Mutating a nanobody against a DUF4189 domain protein

The starting design is a 126-residue nanobody directed at a DUF4189 domain-containing protein from Pseudomonadota. Every structure and every effect on binding described here is computed rather than measured.

Target sequence: MFRFLFLFYIFISISYGSDQKGNTFIQQLLEWNIDYKKLDKFKSGAGCMPKNKSKYEALGLSYNLADINYAKKIALQGCEQMKKKNKILNECNCEIIFINNHFVTKE

Starting nanobody: QVQLVESGGGLVQAGDSLRLSCAASGRTSSIYEIAWFRQAPGKEREFVAAINWSSGSTYYADSVRGRFTISKDNAKNTVNLRMNSLKSEDTAIYYCAALGPLRESSKIFVAGFQYWGQGTQVTVSS

Numbering runs sequentially along each chain, without an antibody scheme. The nanobody's CDR3 loop lies along a target strand, where Lys107, Phe109 and Ala111 form backbone hydrogen bonds with target Leu59, Leu61 and Tyr63. Beside this pairing, binder Ile108 rests against target Leu29, Trp32 and Leu59. A second patch surrounds Tyr70 on a target helix, with framework and CDR2 residues covering the ring and CDR1 supplying polar contacts. Each round mutates the best design so far and is compared with it.

In round 1, variant S106G is predicted to behave as a binder equivalent to the starting design. Binder Ser106 hydrogen-bonds to target Asn86 through its backbone, and glycine does the same, so the hydroxyl appears dispensable. Serine stays.

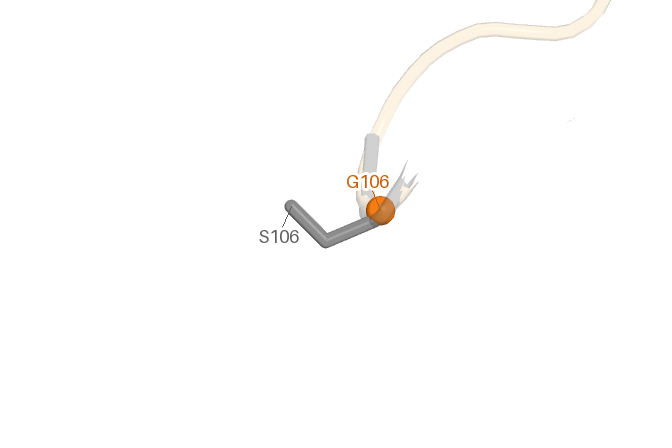
Close-up of S106G, with the old side chain gray and the new one orange; target residues are blue in these views, but none is near enough to be drawn here. Throughout, dashed lines are the polar contacts of just the one model drawn; a bond that most other predictions lack is treated as absent in the text.

Round 2 tests R103F+F113P, whose predicted grip on the target is tighter than before. Binder Arg103 hydrogen-bonds to the backbone of target Trp32 and touches Ile34, whereas phenylalanine lies against Trp32. At position 113, proline gives up a backbone hydrogen bond to target Asn64 and contact with Tyr70, and nestles against Asn64 and Leu65. Binder Glu33 and Leu99 now pack against target Tyr70. Aromatic contact or a stiffer loop could explain the gain, though the two cannot be separated. Both mutations are carried forward.

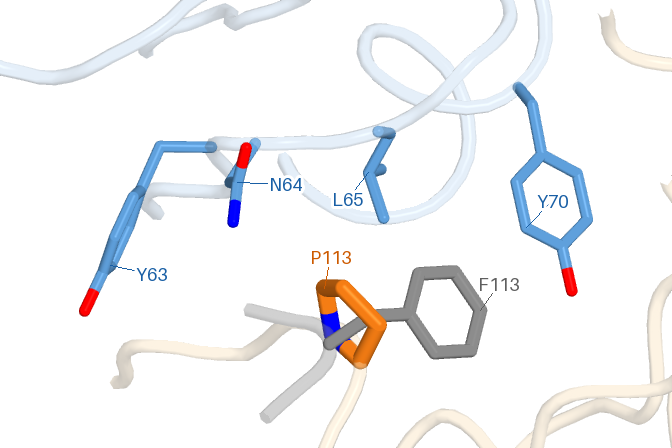
F113P beside target Tyr63, Asn64, Leu65 and Tyr70.

In round 3, it seems from the prediction that E33S+E104I+F109T binds far less strongly than the best design so far. The variant has no reliable placement, so only the old contacts offer clues. Binder Glu33 hydrogen-bonds to target Tyr70, Glu104 forms a salt bridge with target Lys85, and Phe109 covers target Gly78, Gln81 and Met82. Glycine leaves room on a helix surface that a ring fills well and threonine probably cannot. Any of these losses could matter, and the variant is dropped.

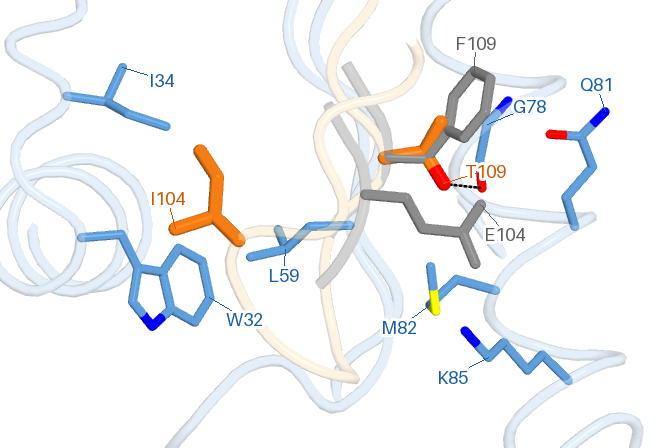
F109T and E104I, with target residues including Gly78, Gln81, Met82 and Lys85.

Round 4 gives A50V+S105P, which is predicted to behave as a compromised binder. Its position on the target is uncertain. Binder Ala50 sits against target Tyr70, where valine may be too bulky, and Ser105 makes a hydrogen bond to target Trp32 that proline's side chain cannot supply. Neither mutation is kept.

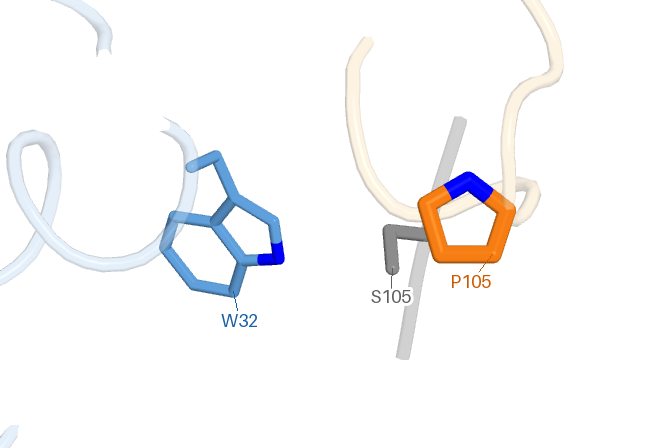
S105P near target Trp32, with the variant laid onto the earlier design's pose.

In round 5, the E33A+P113F variant's predicted grip is looser than before. No dependable complex emerges. Alanine removes the carboxylate that bonds to target Tyr70, while phenylalanine undoes the proline fitted against target Asn64 and Leu65. Either could be responsible, and both are discarded.

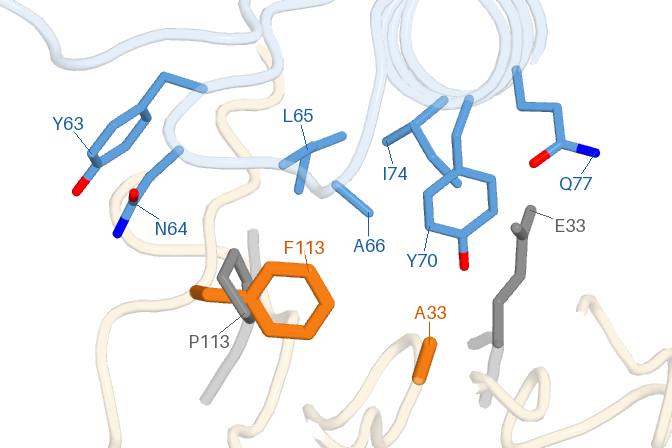
P113F and E33A, with target residues including Asn64, Leu65, Tyr70 and Gln77.

Round 6 tests Q114E, which seems in the prediction to bind far more strongly than the best design so far. Neither glutamine nor glutamate makes a lasting contact with the target here. Elsewhere, binder Glu33 trades packing against target Tyr70 for a hydrogen bond to Gln77, and binder Ala35 meets Tyr70. These shifts hardly explain so large a gain, and an indirect effect on the loop is only a guess. Q114E is carried forward.

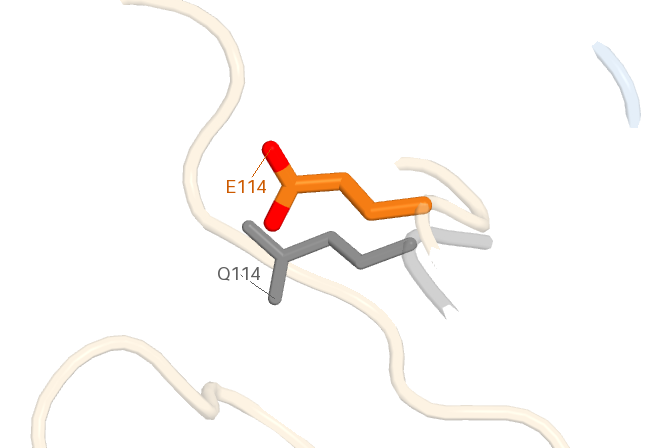
Q114E, with no target residue close enough to be drawn.

In round 7, variant I108V+P113Y is predicted to behave as a severely compromised binder. Valine still reaches target Leu29, Trp32 and Leu59, and tyrosine still touches Asn64 and Leu65. The losses appear in CDR1, where binder Tyr32 and Glu33 both release target Gln77, and Glu33 loses its salt bridge to target Lys73. A large ring in place of proline may shift how the nanobody sits, though the pair does not isolate that effect. The variant is rejected.

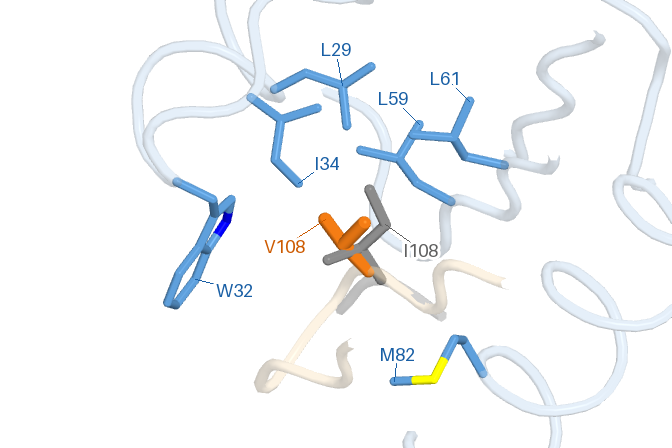
I108V among target Leu29, Trp32, Ile34, Leu59, Leu61 and Met82.

Round 8 gives F103D+K107Y, whose predicted grip is much looser than before. Binder Phe103 at this stage leans on target Trp32 and Ile34, a hydrophobic surface ill suited to aspartate, which only grazes Met82. Tyrosine keeps Lys107's backbone pairing with target Leu59 but loses the salt bridge to Glu57 and the contact with Trp32. Losing both packing and charge complementarity plausibly explains the fall. Neither mutation is retained.

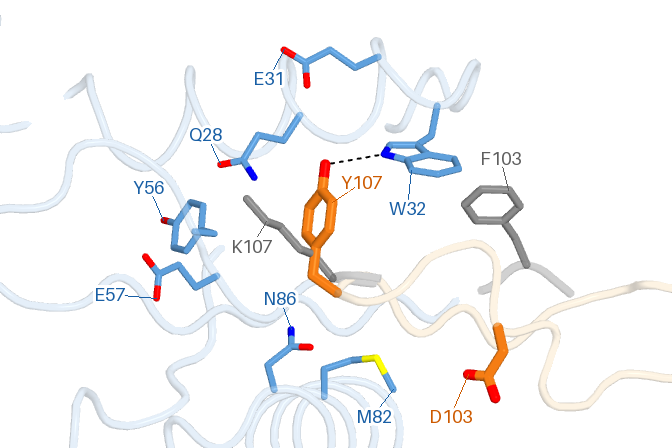
K107Y and F103D, with target residues including Trp32, Glu57 and Met82.

In round 9, it seems that F103R+V110I binds about as strongly as the best design so far, as modelled. Arginine leaves target Trp32 and Ile34 and only brushes Tyr63. Isoleucine keeps Val110's contacts with target Leu61 and Tyr63, and its extra carbon brings it to Ile34. A loss and a gain may cancel, or both may matter little. The design is left unchanged.

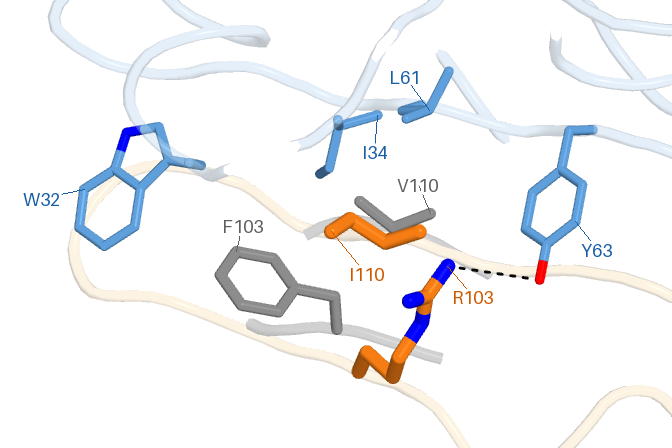
V110I and F103R near target Trp32, Ile34, Leu61 and Tyr63.

Round 10 tests S105T+I108V+G112R, which is predicted to behave as an improved binder. Threonine stays against target Trp32 without serine's hydrogen bond, and valine holds target Leu29 and Leu59 but no longer reaches Trp32. Binder Gly112 scarcely meets target Tyr63, whereas arginine both lies against it and hydrogen-bonds to it. That new contact is a plausible source of the gain, although no mutation is isolated. Valine is evidently tolerated at 108, which casts more suspicion on P113Y in round 7. All three mutations are carried forward.

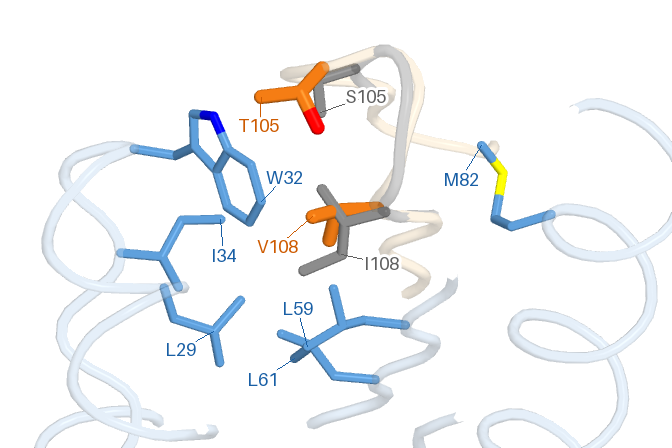
I108V and S105T, with target residues including Leu29, Trp32 and Leu59.

In round 11, the S106D variant's predicted grip is no tighter or looser than before. Aspartate keeps the backbone hydrogen bond to target Asn86, as glycine does, again suggesting that this position works through its main chain. Serine remains.

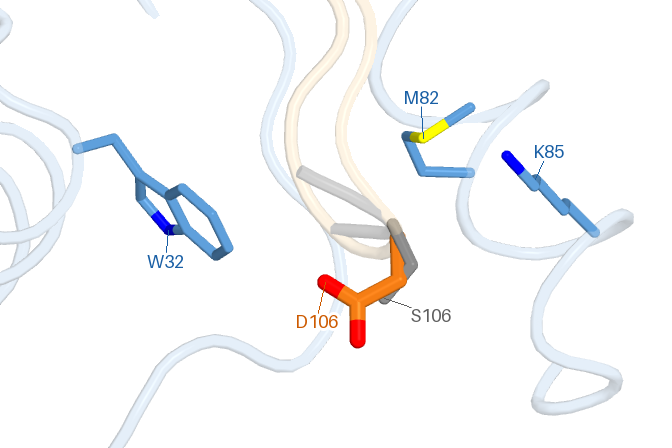
S106D near target Trp32, Met82 and Lys85.

Round 12 gives Y32L, and the prediction suggests that it binds far less strongly than the best design so far. Binder Tyr32 hydrogen-bonds to target Gln77 and Gln81. Leucine is shorter, has no polar group to offer these amides, and makes only glancing contact with Gln81. Since this mutation stands alone, it is good evidence that the tyrosine matters, probably through those bonds. Tyr32 is retained.

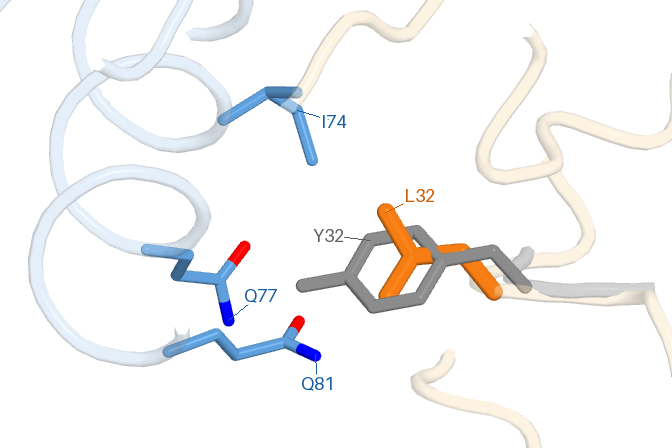
Y32L facing target Ile74, Gln77 and Gln81.

In round 13, variant V108K+A111L is predicted to behave as a badly compromised binder. It cannot be placed on the target with confidence. Lysine would bring a charge to the nonpolar surface of target Leu29 and Leu59. Leucine could crowd the spot where binder Ala111 pairs its backbone with target Leu61 and Tyr63. Both mutations are set aside.

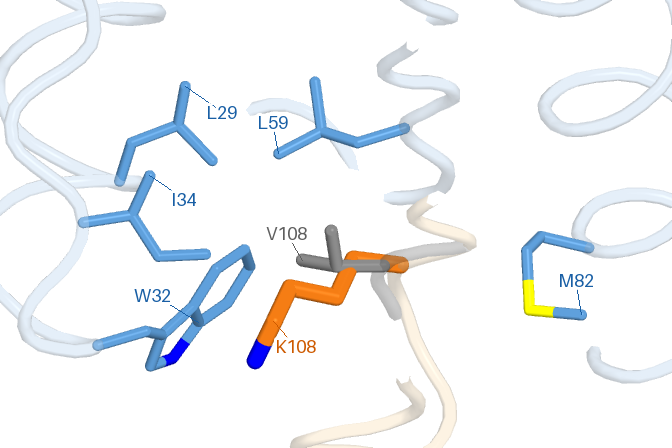
V108K among target Leu29, Trp32, Ile34, Leu59 and Met82.

Round 14 tests T105I+S106W+V108S, whose predicted grip is far looser than before. Isoleucine preserves contact with target Trp32, and tryptophan also leans on that ring but forfeits the backbone bond to target Asn86. Serine, small and polar, only skims the target leucines that Val108 covers. The framework contacts also rearrange. Poorer hydrophobic packing is a likely contributor, and the variant is dropped.

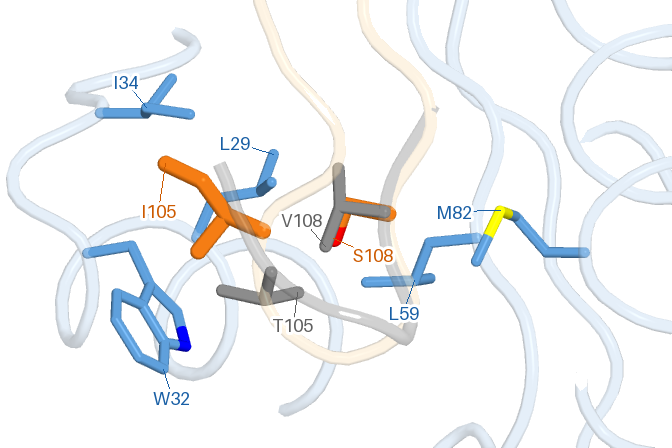
V108S and T105I, with target residues including Leu29, Trp32 and Leu59.

In round 15, Y32N+V108P seems by prediction to bind far less strongly than the best design so far. No trustworthy arrangement is found. Asparagine is polar but probably too short to reach target Gln77 and Gln81 as tyrosine does, and proline may distort the binder segment paired with the target strand. Neither is adopted.

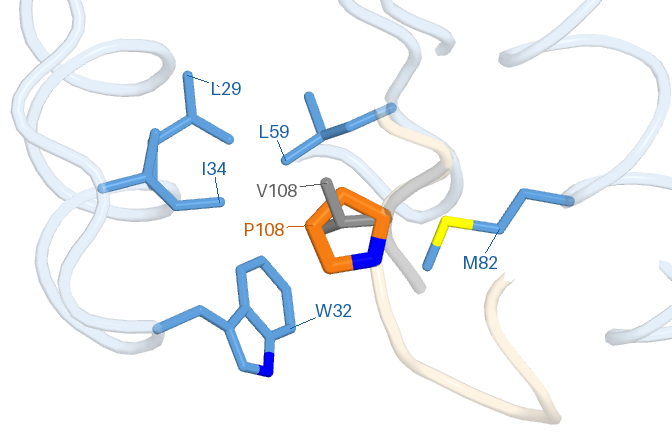
V108P near target Leu29, Trp32, Ile34, Leu59 and Met82.

Round 16 gives K107D+R112P, which is predicted to behave as a severely compromised binder. Aspartate keeps the backbone pairing with target Leu59 and finds hydrogen bonds to Gln28 and Trp32, but it replaces a salt bridge to target Glu57 with a like charge. Proline still touches target Tyr63 without bonding to it. As in round 8, losing Lys107 accompanies a large fall, though never as the only change. The variant is rejected.

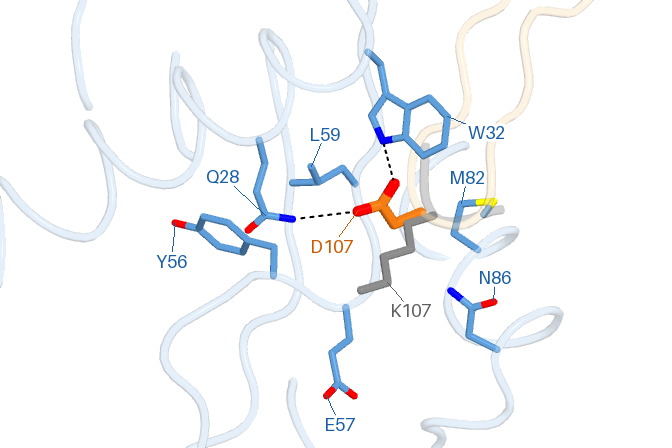
K107D, with target residues including Gln28, Trp32, Glu57 and Leu59.

In round 17, the R112S variant's predicted grip is about the same as before. Serine still rests against target Tyr63 and hydrogen-bonds to its backbone, so arginine's length and charge appear unnecessary. Arg112 stays.

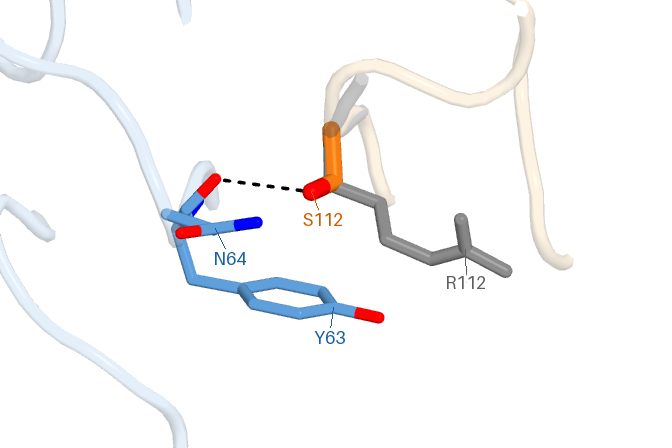
R112S beside target Tyr63 and Asn64.

The best design overall is the one from round 10, carrying R103F+S105T+I108V+G112R+F113P+Q114E. Its modelled interface is confident, and it is predicted to bind far better than the starting design.

Final nanobody: QVQLVESGGGLVQAGDSLRLSCAASGRTSSIYEIAWFRQAPGKEREFVAAINWSSGSTYYADSVRGRFTISKDNAKNTVNLRMNSLKSEDTAIYYCAALGPLFETSKVFVARPEYWGQGTQVTVSS

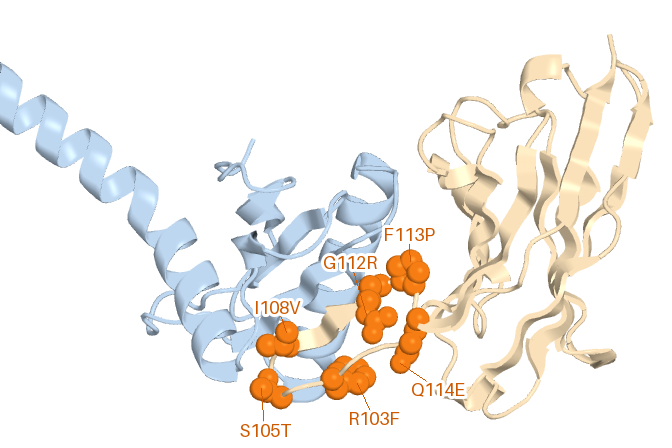
The final complex, with the target pale blue, the binder pale orange and the side chains that differ from the start as orange spheres.

For this target, the predictions favor a CDR3 whose backbone pairs with target Leu59, Leu61 and Tyr63 through binder positions 107, 109 and 111. Along it, they favor lysine at 107 opposite target Glu57, valine or isoleucine at 108 and 110, phenylalanine at 109 over target Gly78, and alanine at 111. Arginine or serine at 112 can bond to target Tyr63, proline suits 113, and glutamate is preferred at 114 for reasons the contacts leave unclear. Position 106 accepts serine, glycine or aspartate. Phe103 makes no steady contact in the final complex, so its role is uncertain.

On the helical side, the predictions favor binder Tyr32 for target Gln77 and Gln81, Glu33 for target Tyr70 and Lys73, and Phe47, Ala50, Tyr59 and Leu99 around the Tyr70 ring. The clearest thing to avoid is replacing Tyr32 with a side chain that cannot make its hydrogen bonds. With less certainty, because these mutations come only in combinations, the predictions also argue against shortening Glu33 or Phe109, removing the positive charge at 107, placing polar residues or proline at 108, and adding bulk at 50, 111 or 113.